# Reading a helical minibinder's interface with Cmr5

The starting design is an 80-residue minibinder that lays two helices against Cmr5, a CRISPR type III-B/RAMP module-associated protein from Cyanophyceae.

Target sequence: MSLDLGDPRAITQPVYEALNGLRSAYNVARDKGQIKAEDYQKRLREQKSQTQELYTFLATWGLMRLRAEEMSRNDWEKPPAEIPLFQRAKKNQEGKREAISCFFECLEKVAKVNNLASEKGIETLNQLKSEDYIGLTGIALAVAKEFSFWADAIYPDIKGGESE

Starting binder: SSAEDRALERVYREAKAEFREQDAKYARKIREARERGDSEEEIRKLERFRRYFRTSFEGIKELLEELKRQFAAARAAAQQ

Predicted complex (target, then binder):
Amino acid sequence: MSLDLGDPRAITQPVYEALNGLRSAYNVARDKGQIKAEDYQKRLREQKSQTQELYTFLATWGLMRLRAEEMSRNDWEKPPAEIPLFQRAKKNQEGKREAISCFFECLEKVAKVNNLASEKGIETLNQLKSEDYIGLTGIALAVAKEFSFWADAIYPDIKGGESE
Amino acid sequence: SSAEDRALERVYREAKAEFREQDAKYARKIREARERGDSEEEIRKLERFRRYFRTSFEGIKELLEELKRQFAAARAAAQQ
């Protein structure tokens, strides 16, 4: 880990794009009548909730447990990105899985760790040297804090599961 | 006027308050470091931290303005 601070926008921009992109895809699906209003609201509540809790989860349980949490919510018959939003499994709080997926995609970009966001993410984490894992965790906490900030901005109409 | 605009304004005010707090904190640290006679290298490090918080806030402000325009465009489209 360098003492060089770097450009804070190197974290901010990918996080904004990931969350804004996720919500925009849901807005398109809603506008096309491809998802019911209550399912749309449920997914966005799950996304916001998970996004707000990423930092605490990482600080408490670590990266490996967070990666496993995404897997527990996934239908592994097909890669999640290939399944249309309204057809994805609902039984494991899919919106929370989507937020975790966005997180690992951003972390892969920011930390430049190949195959972190893919289905091989567990293997990637297992194979890291201890010093690289610790460094990655530090970067992950910074990314998670950025997610928490943007949760309020991206989901302003979703206030802790309460209607505004 | 909209609930979305009010929420984004609140987020902006919170980000601005955080920036002002950090900016003032580092301005004080720089003054104290100069009074102690700390090295130019140490003072430059503090100045880089201060600039980091300003750059962060300016980036956030730009993206919040973009997001506000996005919500406004969505509302306008819904009126058709």

The binder's first helix rests on the target's Phe149, Asp152, Ala153 and Pro156. Its second runs from the target's Leu5 and Pro8, across an aromatic patch of Tyr16, Phe149 and Trp150, to the loop at Pro156. All structures and binding effects described here are computed, not measured.

## The second helix near target Pro8

The first variant pairs Y52V with G59Q and is predicted to leave binding about the same. Binder Val52 keeps the tyrosine's contact with target Pro8 but loses Leu5. Binder Gln59, unlike the glycine, reaches target Thr12 and hydrogen-bonds to Gln13, while the bond from binder Gln70 to target Asn20 disappears. Gains and losses may cancel, and neither replacement is kept.

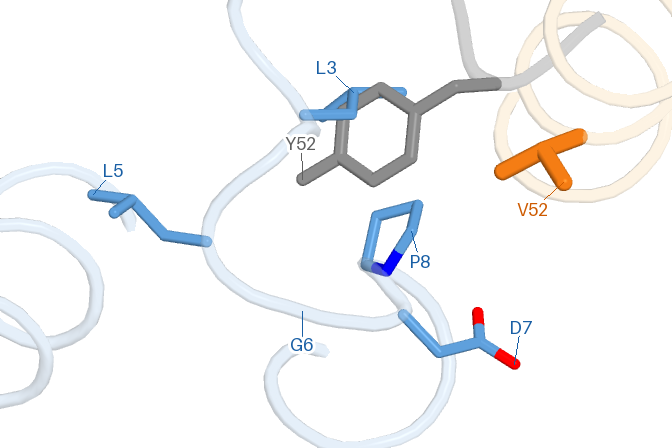
Y52V beside target Leu5 and Pro8, with the old side chain gray, the new one orange and target residues blue. Throughout, dashed lines are the polar contacts of just the one model drawn; some don't hold up in repeat predictions, and the text doesn't count them.

Y52W with S56P is strongly disfavored by the calculation. Both original residues lie against target Pro8, and the variant has no reliable placement on the target. Proline may disrupt the helix, though its effect cannot be separated from that of the bulkier tryptophan.

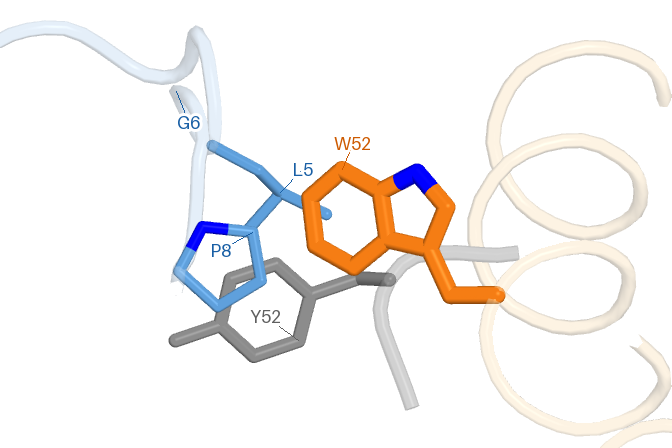
Y52W overlaid on the starting pose, near target Leu5, Gly6 and Pro8.

## Both helices along the hydrophobic face

L8E, again made in the starting design, is expected to reduce affinity sharply. Leu8, on the binder's first helix, covers target Ala153, and no convincing complex emerges with glutamate. A likely reason is the cost of burying a charge against a methyl group.

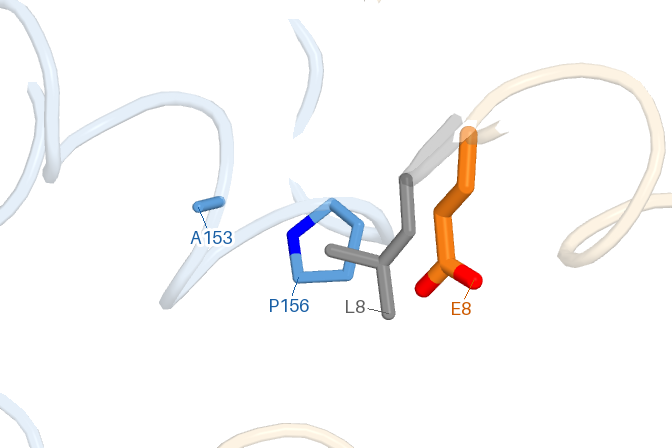
L8E overlaid on the starting pose, near target Ala153 and Pro156.

Combining S56L and F71L is predicted to impair binding severely. Binder Ser56 and Phe71 meet target Pro8 and Pro156, respectively, at opposite ends of the site. The variant's pose is uncertain, so crowding at one end and loss of the ring at the other both remain possible explanations.

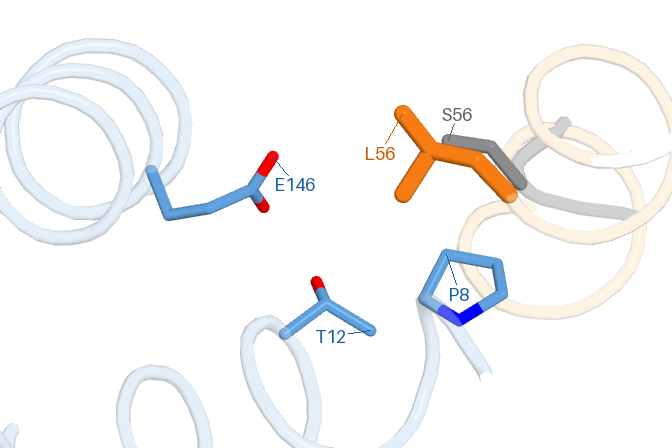
S56L with target Pro8, Thr12 and Glu146.

I60L is expected to hurt a great deal. Binder Ile60 leans on target Phe149, whereas the leucine variant finds no dependable binding position. The two side chains are similar in size and hydrophobicity, and the contacts do not explain so large an effect.

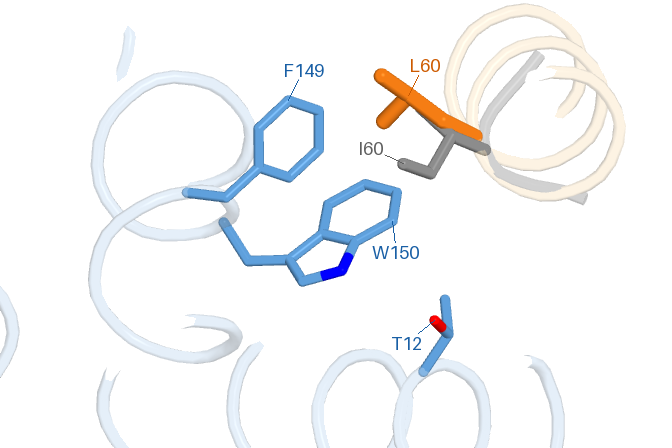
I60L placed on the starting pose, beside target Thr12, Phe149 and Trp150.

The calculation heavily disfavors L67Y. Binder Leu67 nestles against target Ala153 and Ile154. A long, rigid aromatic side chain may not fit there, although there is no trustworthy model of the new complex to check.

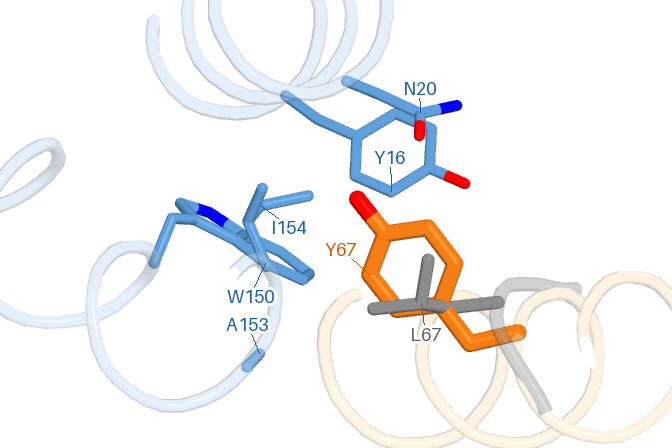
L67Y placed on the starting pose, among target Tyr16, Trp150, Ala153 and Ile154.

With L64H, affinity is expected to fall steeply. Binder Leu64 lies against target Trp150, and the histidine variant cannot be placed reliably. The more polar imidazole is probably a poor partner for that nonpolar surface. The starting sequence remains the best design so far.

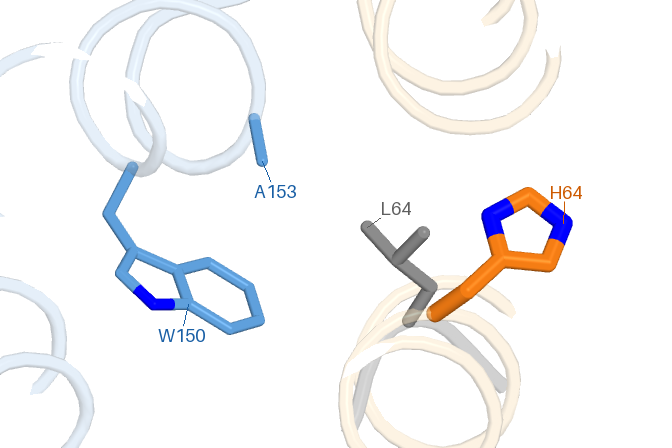
L64H overlaid on the starting pose, next to target Trp150 and Ala153.

## The target's helix end at Ala153 and Ile154

F71Y is predicted to improve binding greatly. Binder Tyr71 retains the phenylalanine's contact with target Pro156 and adds hydrogen bonding to the backbone of Ala153 and Ile154. Carbonyls at a helix end often lack partners within the helix, which plausibly explains the value of the added hydroxyl. This becomes the best design so far.

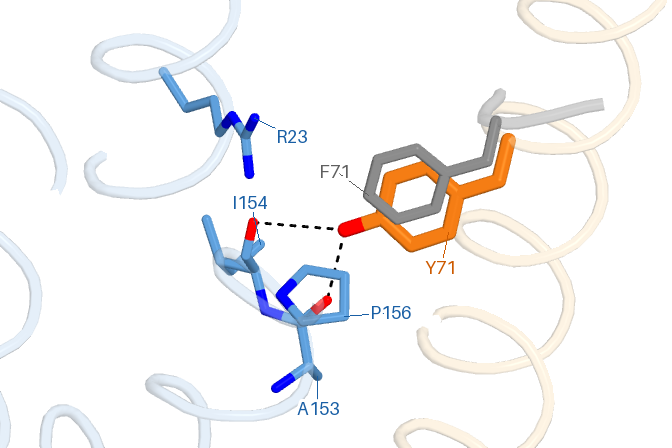
F71Y with target Arg23, Ala153, Ile154 and Pro156.

Adding R10T and L67I is expected to hurt badly. In the best design so far, binder Arg10 forms a salt bridge with target Asp152, and binder Leu67 touches target Tyr16, Ala153 and Ile154. The variant yields no credible pose. The missing charge, the altered branching or both could be responsible, and the pair is dropped.

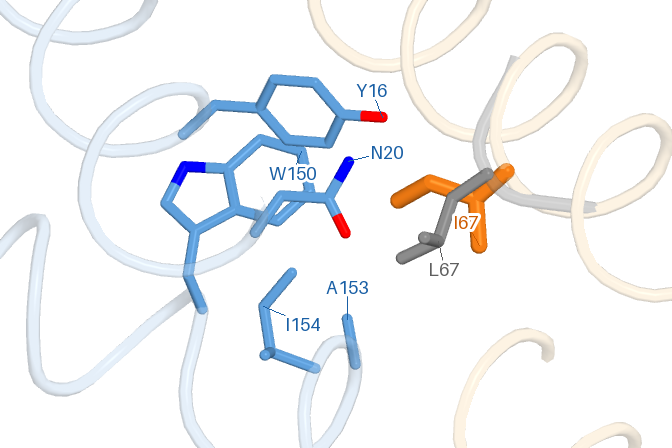
L67I overlaid on the earlier pose, among target Tyr16, Trp150, Ala153 and Ile154.

## Around target Glu146 and Phe149

S56D makes little difference to predicted binding. Like serine, binder Asp56 touches target Pro8. It also hydrogen-bonds to target Thr12, but sits near the negative charge of Glu146, which may offset that gain. The variant is not kept.

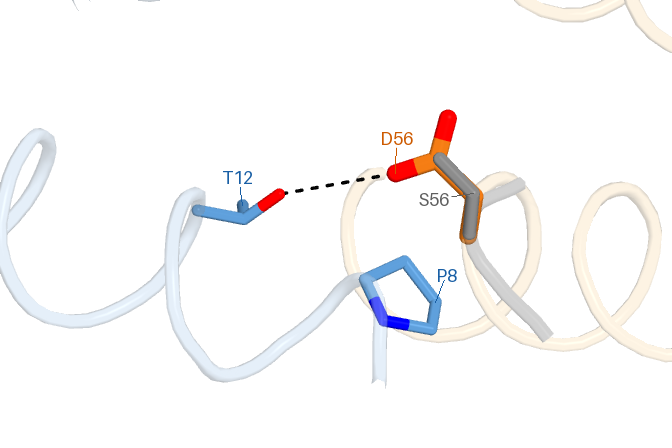
S56D beside target Pro8 and Thr12.

I60K is expected to enhance affinity. Binder Lys60 preserves the isoleucine's contact with target Phe149 and adds a salt bridge to Glu146. Lysine seems suited to this boundary, offering a hydrocarbon stem to the ring and, unlike isoleucine or leucine, a positive tip to the acid. It joins F71Y in the best design so far.

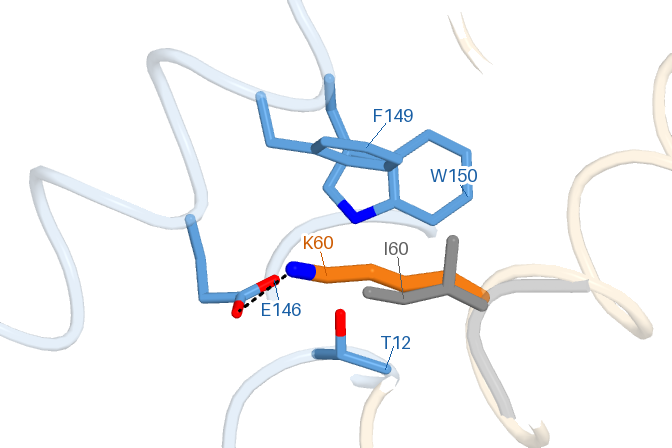
I60K with target Thr12, Glu146, Phe149 and Trp150.

V11Q together with S56D is favored by the calculation. Binder Gln11 keeps the valine's contacts with target Phe149, Asp152 and Ala153 and adds a hydrogen bond to the Phe149 backbone. Binder Asp56 stays on target Pro8, close to Glu146, while binder Leu8, Phe49 and Leu67 give up some packing.

The earlier neutral result for S56D points toward glutamine as the useful change. However, binder Lys60 now sits a helical turn from the aspartate and could alter its effect, so neither replacement can take sole credit. Both are carried forward.

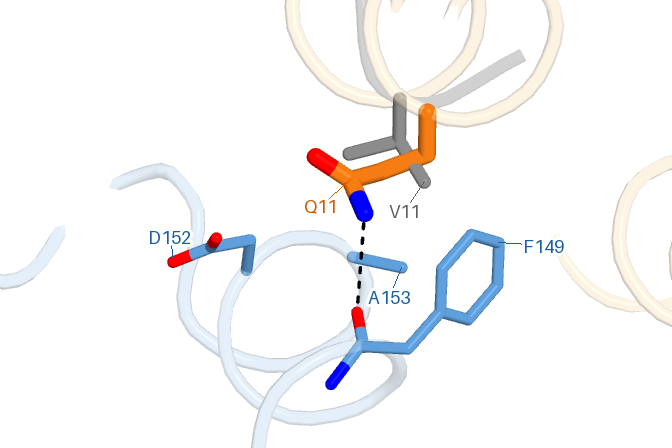
V11Q against target Phe149, Asp152 and Ala153.

## Target Tyr16 and the neighboring helix

E66Y is predicted to impair binding. Binder Glu66 rests against target Tyr16, but the tyrosine only grazes it. The contact of binder Leu63 with target Gln13 also goes, as does the hydrogen bond from binder Gln70 to target Asn20. These losses apparently outweigh packing regained by binder Leu8 and Phe49, and glutamate stays.

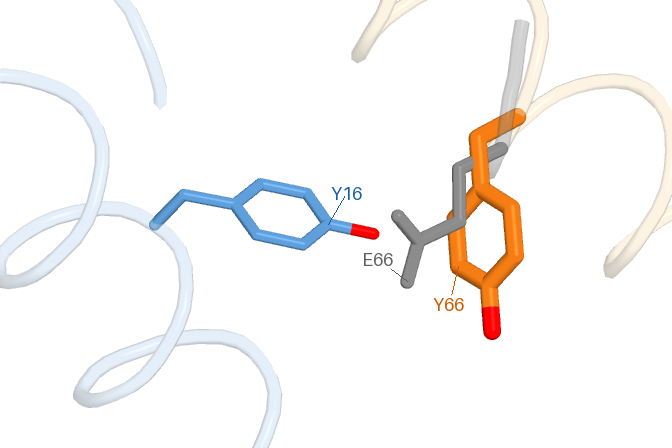
E66Y next to target Tyr16.

A15S is expected to leave affinity essentially unchanged. Alanine and serine both touch target Phe149 from the binder's first helix, suggesting that either small side chain fits. Alanine is retained.

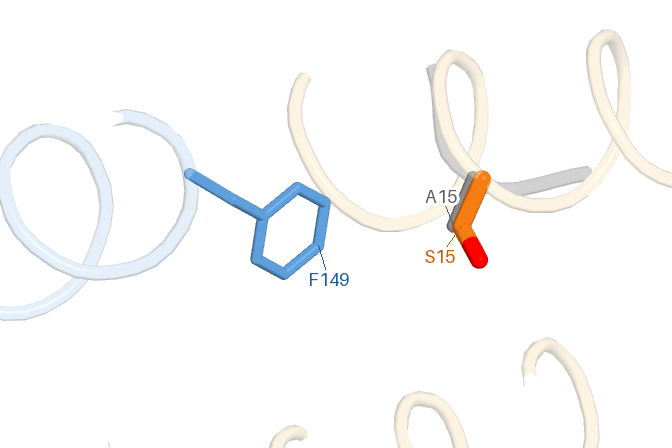
A15S next to target Phe149.

Y71E is disfavored by the calculation. Binder Tyr71 hydrogen-bonds to the backbone of target Ala153 and Ile154, whereas glutamate hardly reaches Ala153. A shorter side chain that cannot donate to carbonyls would plausibly lose this interaction, so tyrosine stays.

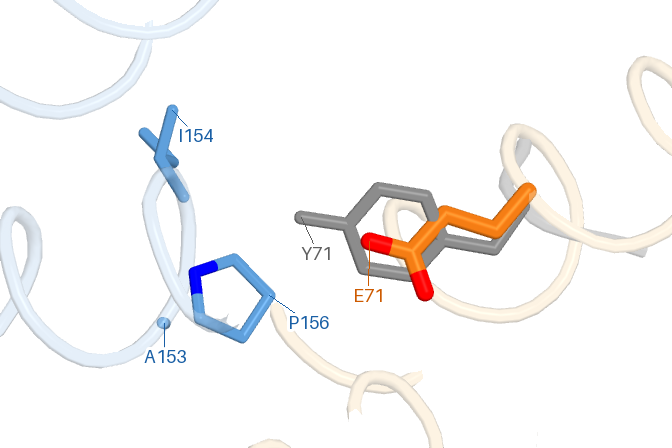
Y71E with target Ala153, Ile154 and Pro156.

A7M with L67Q is expected to reduce affinity greatly. Binder Met7 keeps the alanine's contact with target Pro156 and also reaches Asp152. Binder Gln67 trades the leucine's packing against target Tyr16 and Ala153 for a hydrogen bond to Tyr16, and binder Glu66 loses touch with that ring. Losing leucine's fit would agree with the other variants at position 67, but methionine may contribute too. Neither replacement is kept.

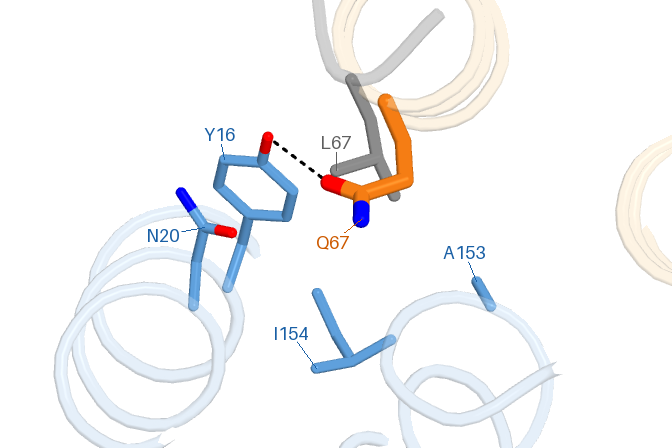
L67Q among target Tyr16, Asn20, Ala153 and Ile154.

## The interface as a whole

The best design overall carries V11Q, S56D, I60K and F71Y. It has a confidently modelled interface and is predicted to bind far better than the start.

Final binder: SSAEDRALERQYREAKAEFREQDAKYARKIREARERGDSEEEIRKLERFRRYFRTDFEGKKELLEELKRQYAAARAAAQQ

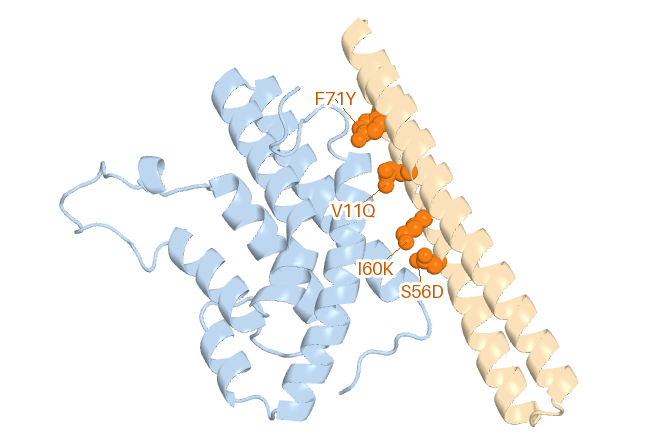
The final complex, with the target pale blue, the binder pale orange and the side chains from V11Q, S56D, I60K and F71Y as orange spheres.

Against this target, the predictions favor a closely fitted hydrophobic center bordered by side chains that make specific polar contacts. The clearest preferences are binder Tyr71, bonding to the backbone of target Ala153 and Ile154, and binder Lys60, spanning target Phe149 and Glu146. Binder Gln11 and Asp56 are favored as a pair, and position 15 accepts alanine or serine.

The predictions also favor keeping leucine at binder positions 8, 64 and 67, around target Tyr16, Trp150 and Ala153, and glutamate at 66. They argue against glutamate at binder positions 8 or 71, leucine at 60, histidine at 64, and tyrosine at 66 or 67. Proline or leucine at 56 and isoleucine or glutamine at 67 are also suspect, though each appears only alongside another replacement.